The target is a glycosyl transferase, shown here as a sequence that may be one domain of the protein: MPEFTVVIPARNEAKYLPTTLRALERQTRGPAQVIVVDNGSRDDTAAVARAWGAQVLPCPDRGVARARQLGLDAAHTDWVATTDADSTPVPEWLERLDAAAPGRVGLYGPMRFSGVSPALVKLSEVSYSAFLHVCRVLDKPNLGGANMAYSRRAAQLAGGYPLDVEAYEDVILGQALARLGDVAYVPGALVETSGRRLDQGLVPFLLQQYRNITGRTRGYFGDDRVPEPAPGPAGDRPDPARDSG

The starting design is a minibinder of 67 residues: SERERLRRARAEFERVLREIEERARQGDPRYVKLYRRYRKLYEKFKDDPEPMRLLAELLADNYAAAQ

Modelled complex:
């Protein structure tokens, strides 16, 4: 049975992080390692994580990709799962990821949003699941950092997270993983995240997720073409791009 | 040396790949798929010591998972 390291990038999330960490305590299959990467927080984020007992890594450089990479580099288990500091995986999250892991290099699951009406919570879950399904039909599985897992060795072989982008580093890694092996959607591995990410409505949010897949920059351009971080699977922050090599 | 590390990684990869090939000849689609994928990946990484080492370890993990 594979063991998981859970990596959580966090910047100024002292308010939300305790709920996320409590969700990890409630897992039916506990993580072997929990890493919180403190991405230059000015609030009590690091102190909250330490008091809970997480391994805390400082990441003073701005950028979620660097934070995710530091967490990957510090993981010592065969599998790494990621979520965001404002997200609440279901109690069976790691158990269901673990059951799906054999023979695969990447895993991901659905999202839903909290802090909104019960009807919108369910609608967001269904709509996001439909978006992920379309991505799979198009052979472009969308692995978001709020709800993904992968083989540590496969991620290392893929070159890790791209550090030259401001967004969609998680989606880019997911696509590289899909070239190395099987990537599976795990419908029962649900993560609930903050509804603050739906500030302009569900349809604009989903369009931004699609743009994150298709709107990549070339990595050396400025950031005005980088999509804003998505609150869903990415948590933070993507392009069609030309690679240097 | 770097050349010696590469040779060891290739040898370990090839050993596991031969076991997978034998299982694939028995018709199990899991091993057929695994064999085809890793044969192609080998050509991409075979000349680079660290990628080749990671590839060999990844193959061994996936082979163990299939058993």
């Amino acid at each position: 049975m594979p063991e998981f390291t859970v990596v959580i990038p966090a910047r100024n999330e002292a308010k939300y992080l305790p709920t996320t960490l409590r969700a990890l305590e409630r897992q039916t299959r506990g993580p072997a390692q929990v890493i919180v990467v403190d991405n230059g927080s000015r609030d009590d984020t690091a102190a909250v994580a330490r008091a809970w007992g997480a391994q805390v890594l400082p990441c003073p450089d701005r950028g979620v990709a660097r934070a995710r990479q530091l967490g990957l580099d510090a993981a010592h288990t065969d599998w790494v799962a990621t979520t965001d500091a404002d997200s609440t995986p279901v109690p069976e999250w790691l158990e269901r990821l673990d059951a799906a892991a054999p023979g695969r290099v990447g895993l991901y699951g659905p999202m839903r949003f909290s802090g909104v009406s019960p009807a919108l919570v369910k609608l967001s879950e269904v709509s996001y699941s439909a978006f992920l399904h379309v991505c799979r039909v198009l052979d472009k599985p969308n692995l978001g950092g709020a709800n993904m897992a992968y083989s540590r060795r496969a991620a290392q072989l893929a070159g890790g997270y791209p550090l030259d982008v401001e967004a969609y580093e998680d989606v880019i890694l997911g696509q590289a993983l899909a070239r190395l092996g099987d990537v599976a959607y795990v419908p029962g591995a649900l993560v609930e995240t903050s509804g603050r990410r739906l500030d302009q409505g569900l349809v604009p949010f989903l369009l931004q997720q699609y743009r994150n897949i298709t709107g990549r920059t070339r990595g050396y351009f400025g950031d005005d073409r980088v999509p804003e971080p998505a609150p869903g699977p990415a948590g933070d922050r993507p392009d069609p791009a030309r690679d240097s090599g | 040396s770097e050349r010696e590390r590469l040779r060891r990684a290739r040898a370990e990869f090839e050993r596991v790949l031969r076991e997978i090939e034998e299982r694939a000849r028995q018709g199990d689609p899991r091993y057929v798929k695994l064999y085809r994928r890793y044969r192609k990946l080998y050509e991409k990484f075979k000349d680079d010591p660290e990628p080749m080492r990671l590839l060999a370890e990844l193959l061994a993990d996936n082979y163990a998972a299939a058993q």

The site on the target is built around two helical stretches, one bearing Arg153, Ala154, Gln156 and Leu157, the other Ala178, Arg179 and Leu180. Loops add Pro102, Gly103, Val105, Gly181, Asp182 and Asp223. All structures and binding effects described here come from computation, and none has been measured.

The binder meets this surface with its second and third helices. From helix 2, Lys33 and Arg37 form salt bridges with the target's Asp182, Leu41 rests against its Leu180, and Phe45 against its Leu157. From helix 3, Leu54 and Leu55 also meet Leu157, Leu58 lies against the target's Val105 and Ala154, and Glu57 and Asp61 pair with its Arg153.

Each step makes one swap in the binder and compares it with the reference, the best design up to that point.

## Step 1: Position 51

What happens when Pro51, in helix 3 of the binder, is changed to Gln?

Result: The swap is expected to enhance affinity. Proline only grazes the target's Leu157, whereas glutamine settles against it, and the binder's Phe45 gains contact with the target's Leu180. Although glutamine has a polar tip, its methylene groups can lie along a leucine, so closer packing is a plausible source of the gain. The design with Gln51 becomes the reference.

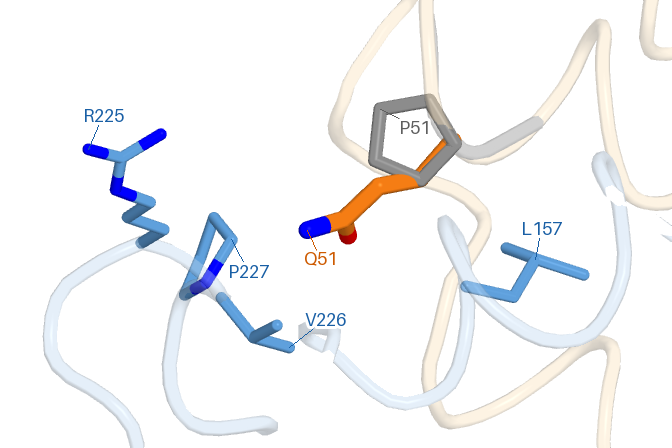
Pro51 to Gln, with the old binder laid onto the new pose, the old side chain in gray, the new one in orange, and the target's Leu157, Arg225, Val226 and Pro227 in blue. In every panel, a dashed line is a polar contact in that particular model; the text follows the consensus of the predictions, so the two can differ.

## Step 2: Position 61

Does it matter if an acidic side chain in helix 3 grows by one carbon, Asp61 to Glu?

Result: Predicted affinity is essentially unchanged. Glutamate keeps the salt bridge that aspartate makes with the target's Arg153, but it also comes near the target's Asp78, a like charge, and the binder shifts on the surface. The extra reach appears to bring no net benefit, and Asp61 stays.

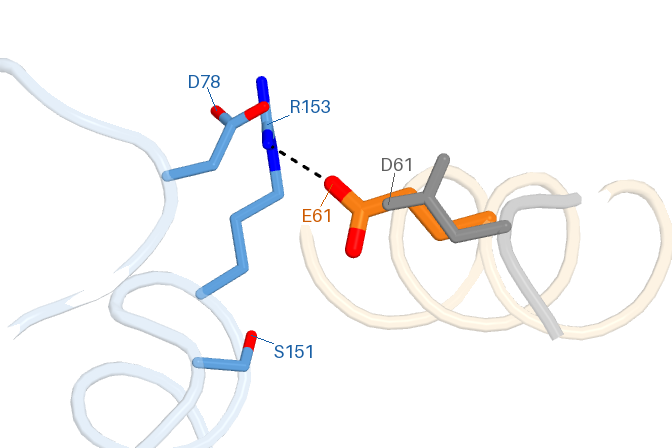
Asp61 to Glu, shown with the target's Asp78, Ser151 and Arg153.

## Step 3: Position 62

How does the complex respond to a smaller neighbor in the same helix, Asn62 to Ala?

Result: This swap is predicted to stabilize the complex. Asparagine lies against the target's Gly103, while alanine makes no lasting contact, and the binder's Leu58 also loses touch with the target's Val105. These losses do not explain a gain. Alanine favors helices more than asparagine does, which may be what helps. Ala62 joins Gln51 in the reference.

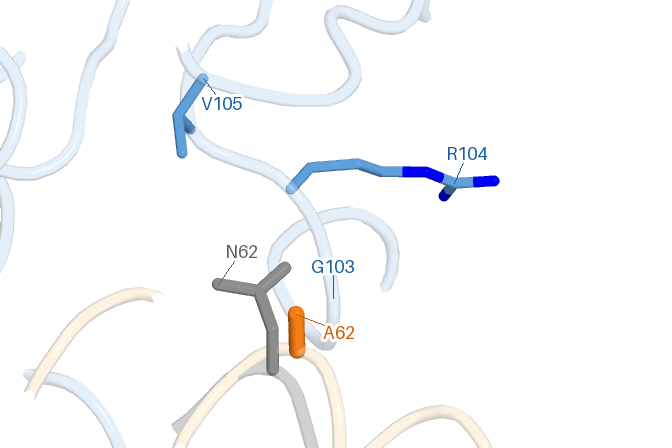
Asn62 to Ala, beside the target's Gly103, Arg104 and Val105.

## Step 4: Position 54

What follows from putting an amide in place of a hydrocarbon in helix 3, Leu54 to Asn?

Result: The change is expected to reduce affinity. Leucine fits against the target's Arg153, Gln156 and Leu157. Asparagine still touches Arg153 and Leu157, and it forms hydrogen bonds to Arg153 and Gln156. As the binder repositions, its Gln51 hydrogen-bonds to the backbone of Gln156 and its Ala65 reaches the target's Pro102, but its Phe45 leaves the target's Leu180.

Polar groups must give up bonds to water before bonding to each other, so the new hydrogen bonds probably fail to repay the lost hydrophobic surface. Leu54 is kept.

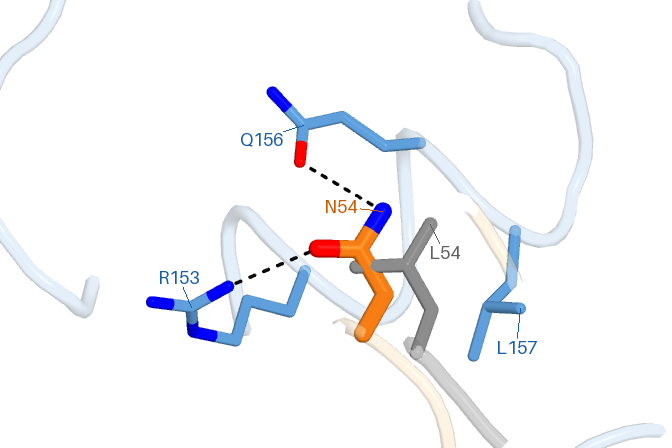
Leu54 to Asn, among the target's Arg153, Gln156 and Leu157.

## Step 5: Position 45

What does a larger aromatic ring do in helix 2, Phe45 to Trp?

Result: A large destabilization of the complex is predicted. Both rings touch the target's Leu157 and Leu180, so the contacts alone do not account for it. The bulkier indole, with its polar NH, may fit these leucines less well than a phenyl ring. The reference retains Phe45.

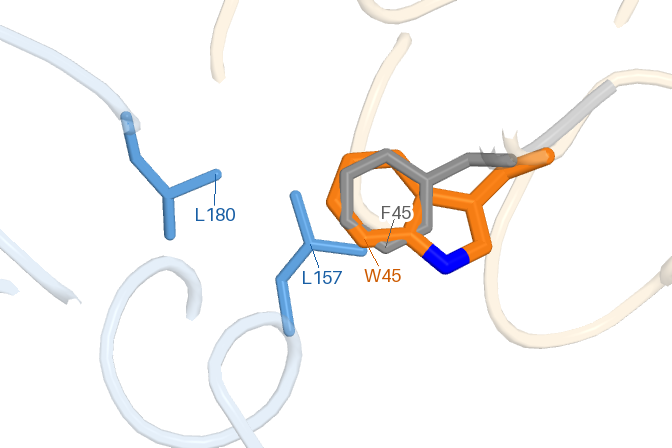
Phe45 to Trp, with the target's Leu157 and Leu180.

## Step 6: Position 58

What is the effect of a shorter, branched side chain in helix 3, Leu58 to Val?

Result: Affinity is expected to stay about where it was. Valine meets the target's Arg153 and Ala154 just as leucine does, with some adjustment in how the binder sits. A smaller hydrophobic group seems sufficient to maintain that contact, but it offers no advantage and is not adopted.

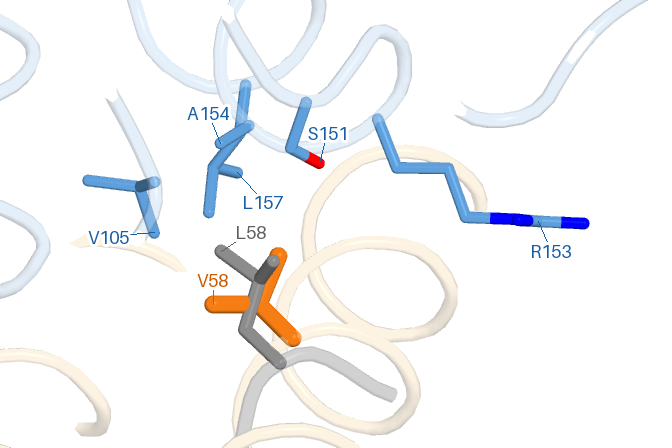
Leu58 to Val, near the target's Val105, Ser151, Arg153, Ala154 and Leu157.

## Step 7: Position 51

What if this side chain is removed altogether, Gln51 to Gly?

Result: The swap is predicted to destabilize the complex. Glycine makes only glancing contact with the target's Leu157, and the binder's Phe45 loses the target's Leu180. These are the very contacts that arrived with glutamine in step 1, which supports the idea that they contribute. Glycine may also loosen the helix. Gln51 remains.

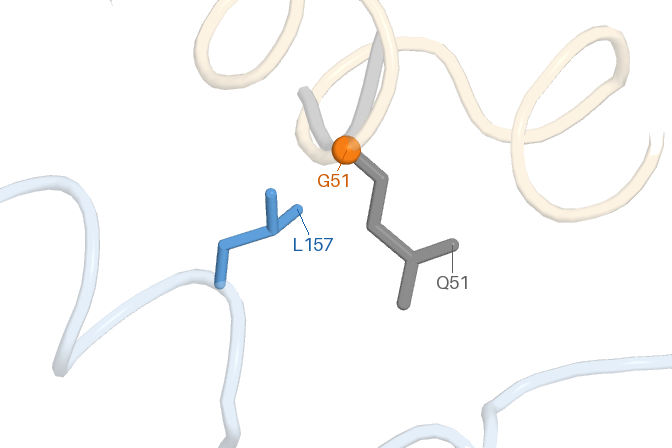
Gln51 to Gly, with the old binder laid onto the new pose and the target's Leu157 drawn.

## Step 8: Position 37

How does the same substitution play out in helix 2, Arg37 to Gly?

Result: It is expected to reduce affinity sharply. Arginine lies against the target's Gly181 and forms a salt bridge with Asp182, whereas glycine merely brushes the target's Arg179 and Leu180.

The binder moves, and its Lys33 trades Asp182 for the target's Asp139. Its Leu34 and Tyr38 come to rest on Leu180, but its Phe45 loses that residue and its Gln51 loses the target's Leu157. Arg37 thus appears to hold the wider interface in register, although glycine's flexibility may add to the damage. The arginine stays.

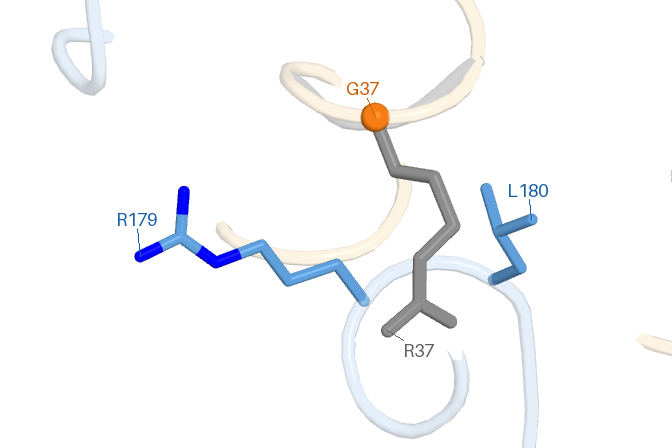
Arg37 to Gly, with the old binder laid onto the new pose and the target's Arg179 and Leu180 drawn.

## Step 9: Position 58

Does shape matter when size is held constant, Leu58 to Ile?

Result: Isoleucine is expected to enhance affinity. Leucine contacts the target's Arg153 and Ala154; isoleucine keeps Ala154 and exchanges Arg153 for Leu157. Valine branches at the same carbon but made no difference, so branching alone is unlikely to be the reason. Isoleucine's additional carbon probably lets it reach the hydrophobic Leu157. The reference now carries Gln51, Ile58 and Ala62.

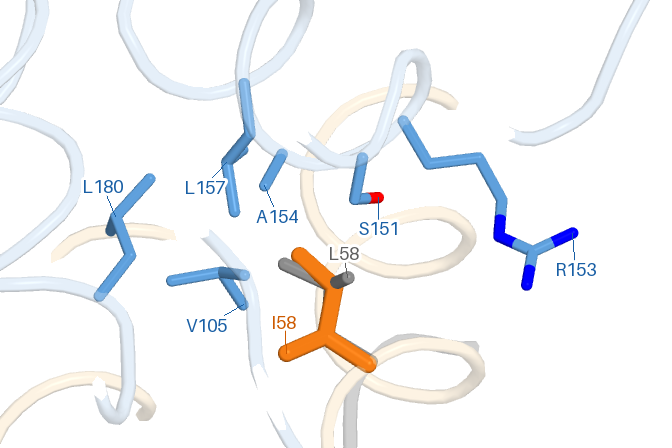
Leu58 to Ile, with the target's Val105, Ser151, Arg153, Ala154, Leu157 and Leu180.

## Step 10: Position 61

What comes of reversing a charge in helix 3, Asp61 to Lys?

Result: The reversal is predicted to destabilize the complex. In the current reference, Asp61 no longer pairs with the target's Arg153 and only skims its Gly103. Lysine gains a salt bridge with the target's Asp78, so the contacts do not explain the loss. One possibility is that a positive charge is unwelcome near Arg153, which would fit with both acids being tolerated. Asp61 is retained.

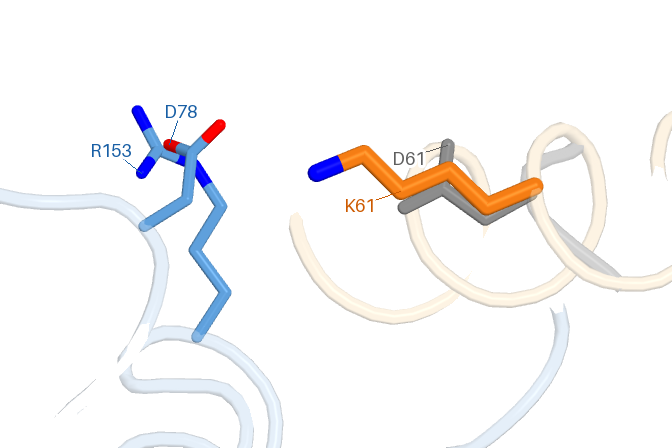
Asp61 to Lys, with the target's Asp78 and Arg153.

## Step 11: Position 34

What does exchanging isomers do in helix 2, Leu34 to Ile?

Result: No appreciable change in affinity is predicted. Neither side chain stays in contact with the target, so the difference in shape that mattered at position 58 presumably has nothing to act on here. The reference keeps Leu34.

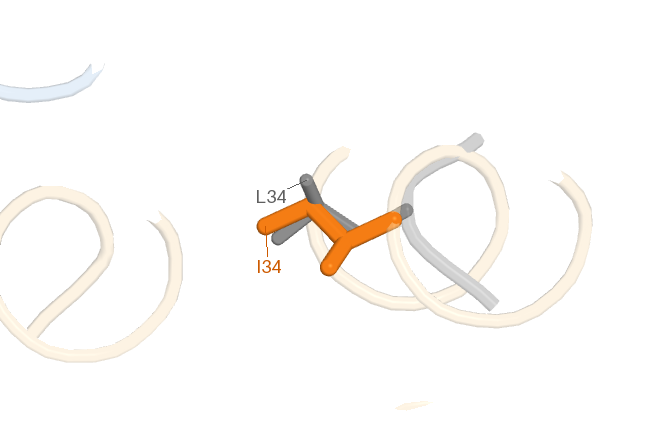
Leu34 to Ile, with no target residue near enough to be drawn.

## Step 12: Position 63

What happens when a ring in helix 3 loses its hydroxyl, Tyr63 to Phe?

Result: The complex is expected to be about as stable as before. The binder sits somewhat differently, but neither ring engages the target in a lasting way, and the hydroxyl seems to have no role in binding. Tyr63 is left in place.

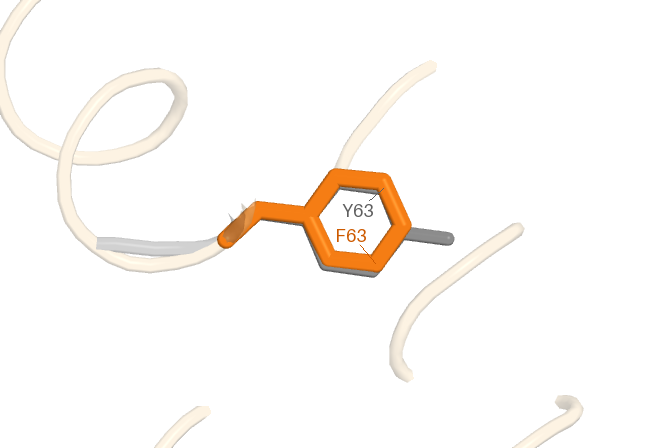
Tyr63 to Phe, with the old binder laid onto the new pose and no target residue close enough to show.

## Step 13: Position 57

How does shortening an acid in helix 3, Glu57 to Asp, affect the complex?

Result: Predicted affinity holds roughly steady. Both acids lie against the target's Arg153 and form a salt bridge with it. Arginine's long, flexible side chain can probably accommodate either length. Glu57 carries on in the reference.

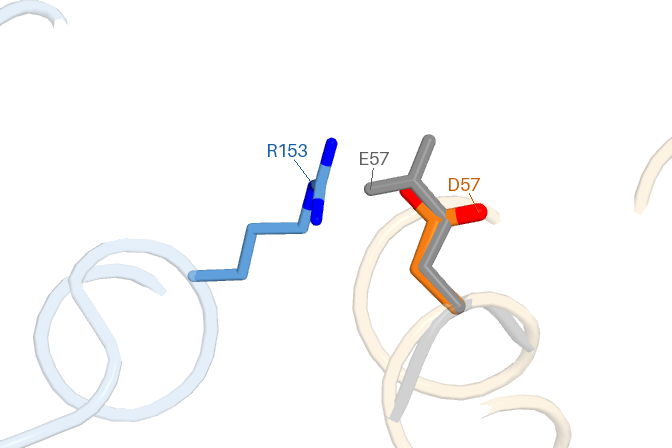
Glu57 to Asp, with the old binder laid onto the new pose and the target's Arg153 drawn.

## Step 14: Position 55

What does an aromatic side chain bring to helix 3, Leu55 to Tyr?

Result: The swap is predicted to destabilize the complex severely. Leucine sits against the target's Leu157, but the tyrosine variant cannot be placed reliably on the target, so its contacts are unknown. A large ring with a polar tip may not fit the space that leucine fills. Leu55 is kept.

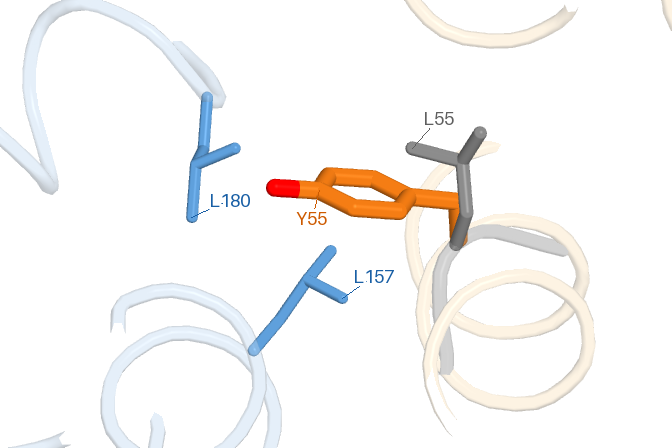
Leu55 to Tyr, with the variant laid onto the earlier design's pose and the target's Leu157 and Leu180 drawn.

## Step 15: Position 51

How does a purely hydrophobic side chain compare with the amide, Gln51 to Leu?

Result: Leucine is expected to reduce affinity greatly. Glutamine rests against the target's Leu157, while the leucine variant finds no dependable binding arrangement, leaving no contacts to explain the outcome. Taken with proline and glycine, this suggests that the position benefits from glutamine's slender shape or polar tip, and that hydrophobicity is not enough. Gln51 stays.

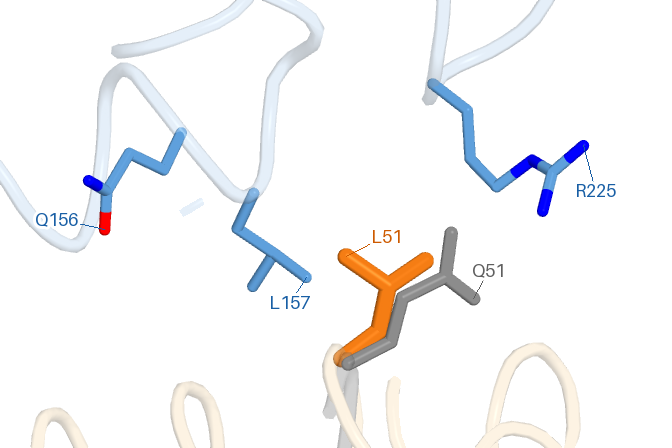
Gln51 to Leu, with the variant laid onto the earlier design's pose and the target's Gln156, Leu157 and Arg225 drawn.

## The resulting design

The best design is the reference from step 9, which combines Pro51 to Gln, Asn62 to Ala and Leu58 to Ile: SERERLRRARAEFERVLREIEERARQGDPRYVKLYRRYRKLYEKFKDDPEQMRLLAEILADAYAAAQ

It is predicted to bind far better than the starting design, and its interface is modelled with confidence. That interface includes a hydrogen bond from the binder's Tyr38 to the backbone of the target's Leu180, and a salt bridge from the binder's Lys44 to the target's Asp223.

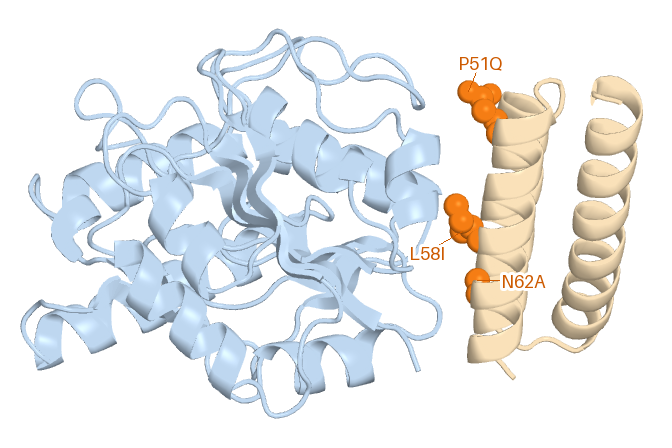
The whole final complex, with the target in pale blue, the binder in pale orange, and the side chains that differ from the start as orange spheres.

## What this target wants

The predictions favor a close hydrophobic fit around the target's Leu157 and Leu180, supplied by the binder's Leu41, Phe45, Leu54, Leu55 and Ile58. They also favor glutamine at binder position 51, alongside Leu157, and a small, helix-forming alanine at 62.

Charged residues flank this patch. The binder's Arg37, accompanied by Lys33, pairs with the target's Asp182, and an acid of either length at binder position 57 pairs with the target's Arg153. Position 61 accepts either acid, and positions 34 and 63 tolerate the conservative swaps tried.

The predictions argue against larger rings at 45 or 55, asparagine at 54, glycine at 37, glycine or leucine at 51, and lysine at 61. A new hydrogen bond or salt bridge is not enough on its own: the favored designs preserve both the fit around the target's leucines and the charge pairing at its Asp182.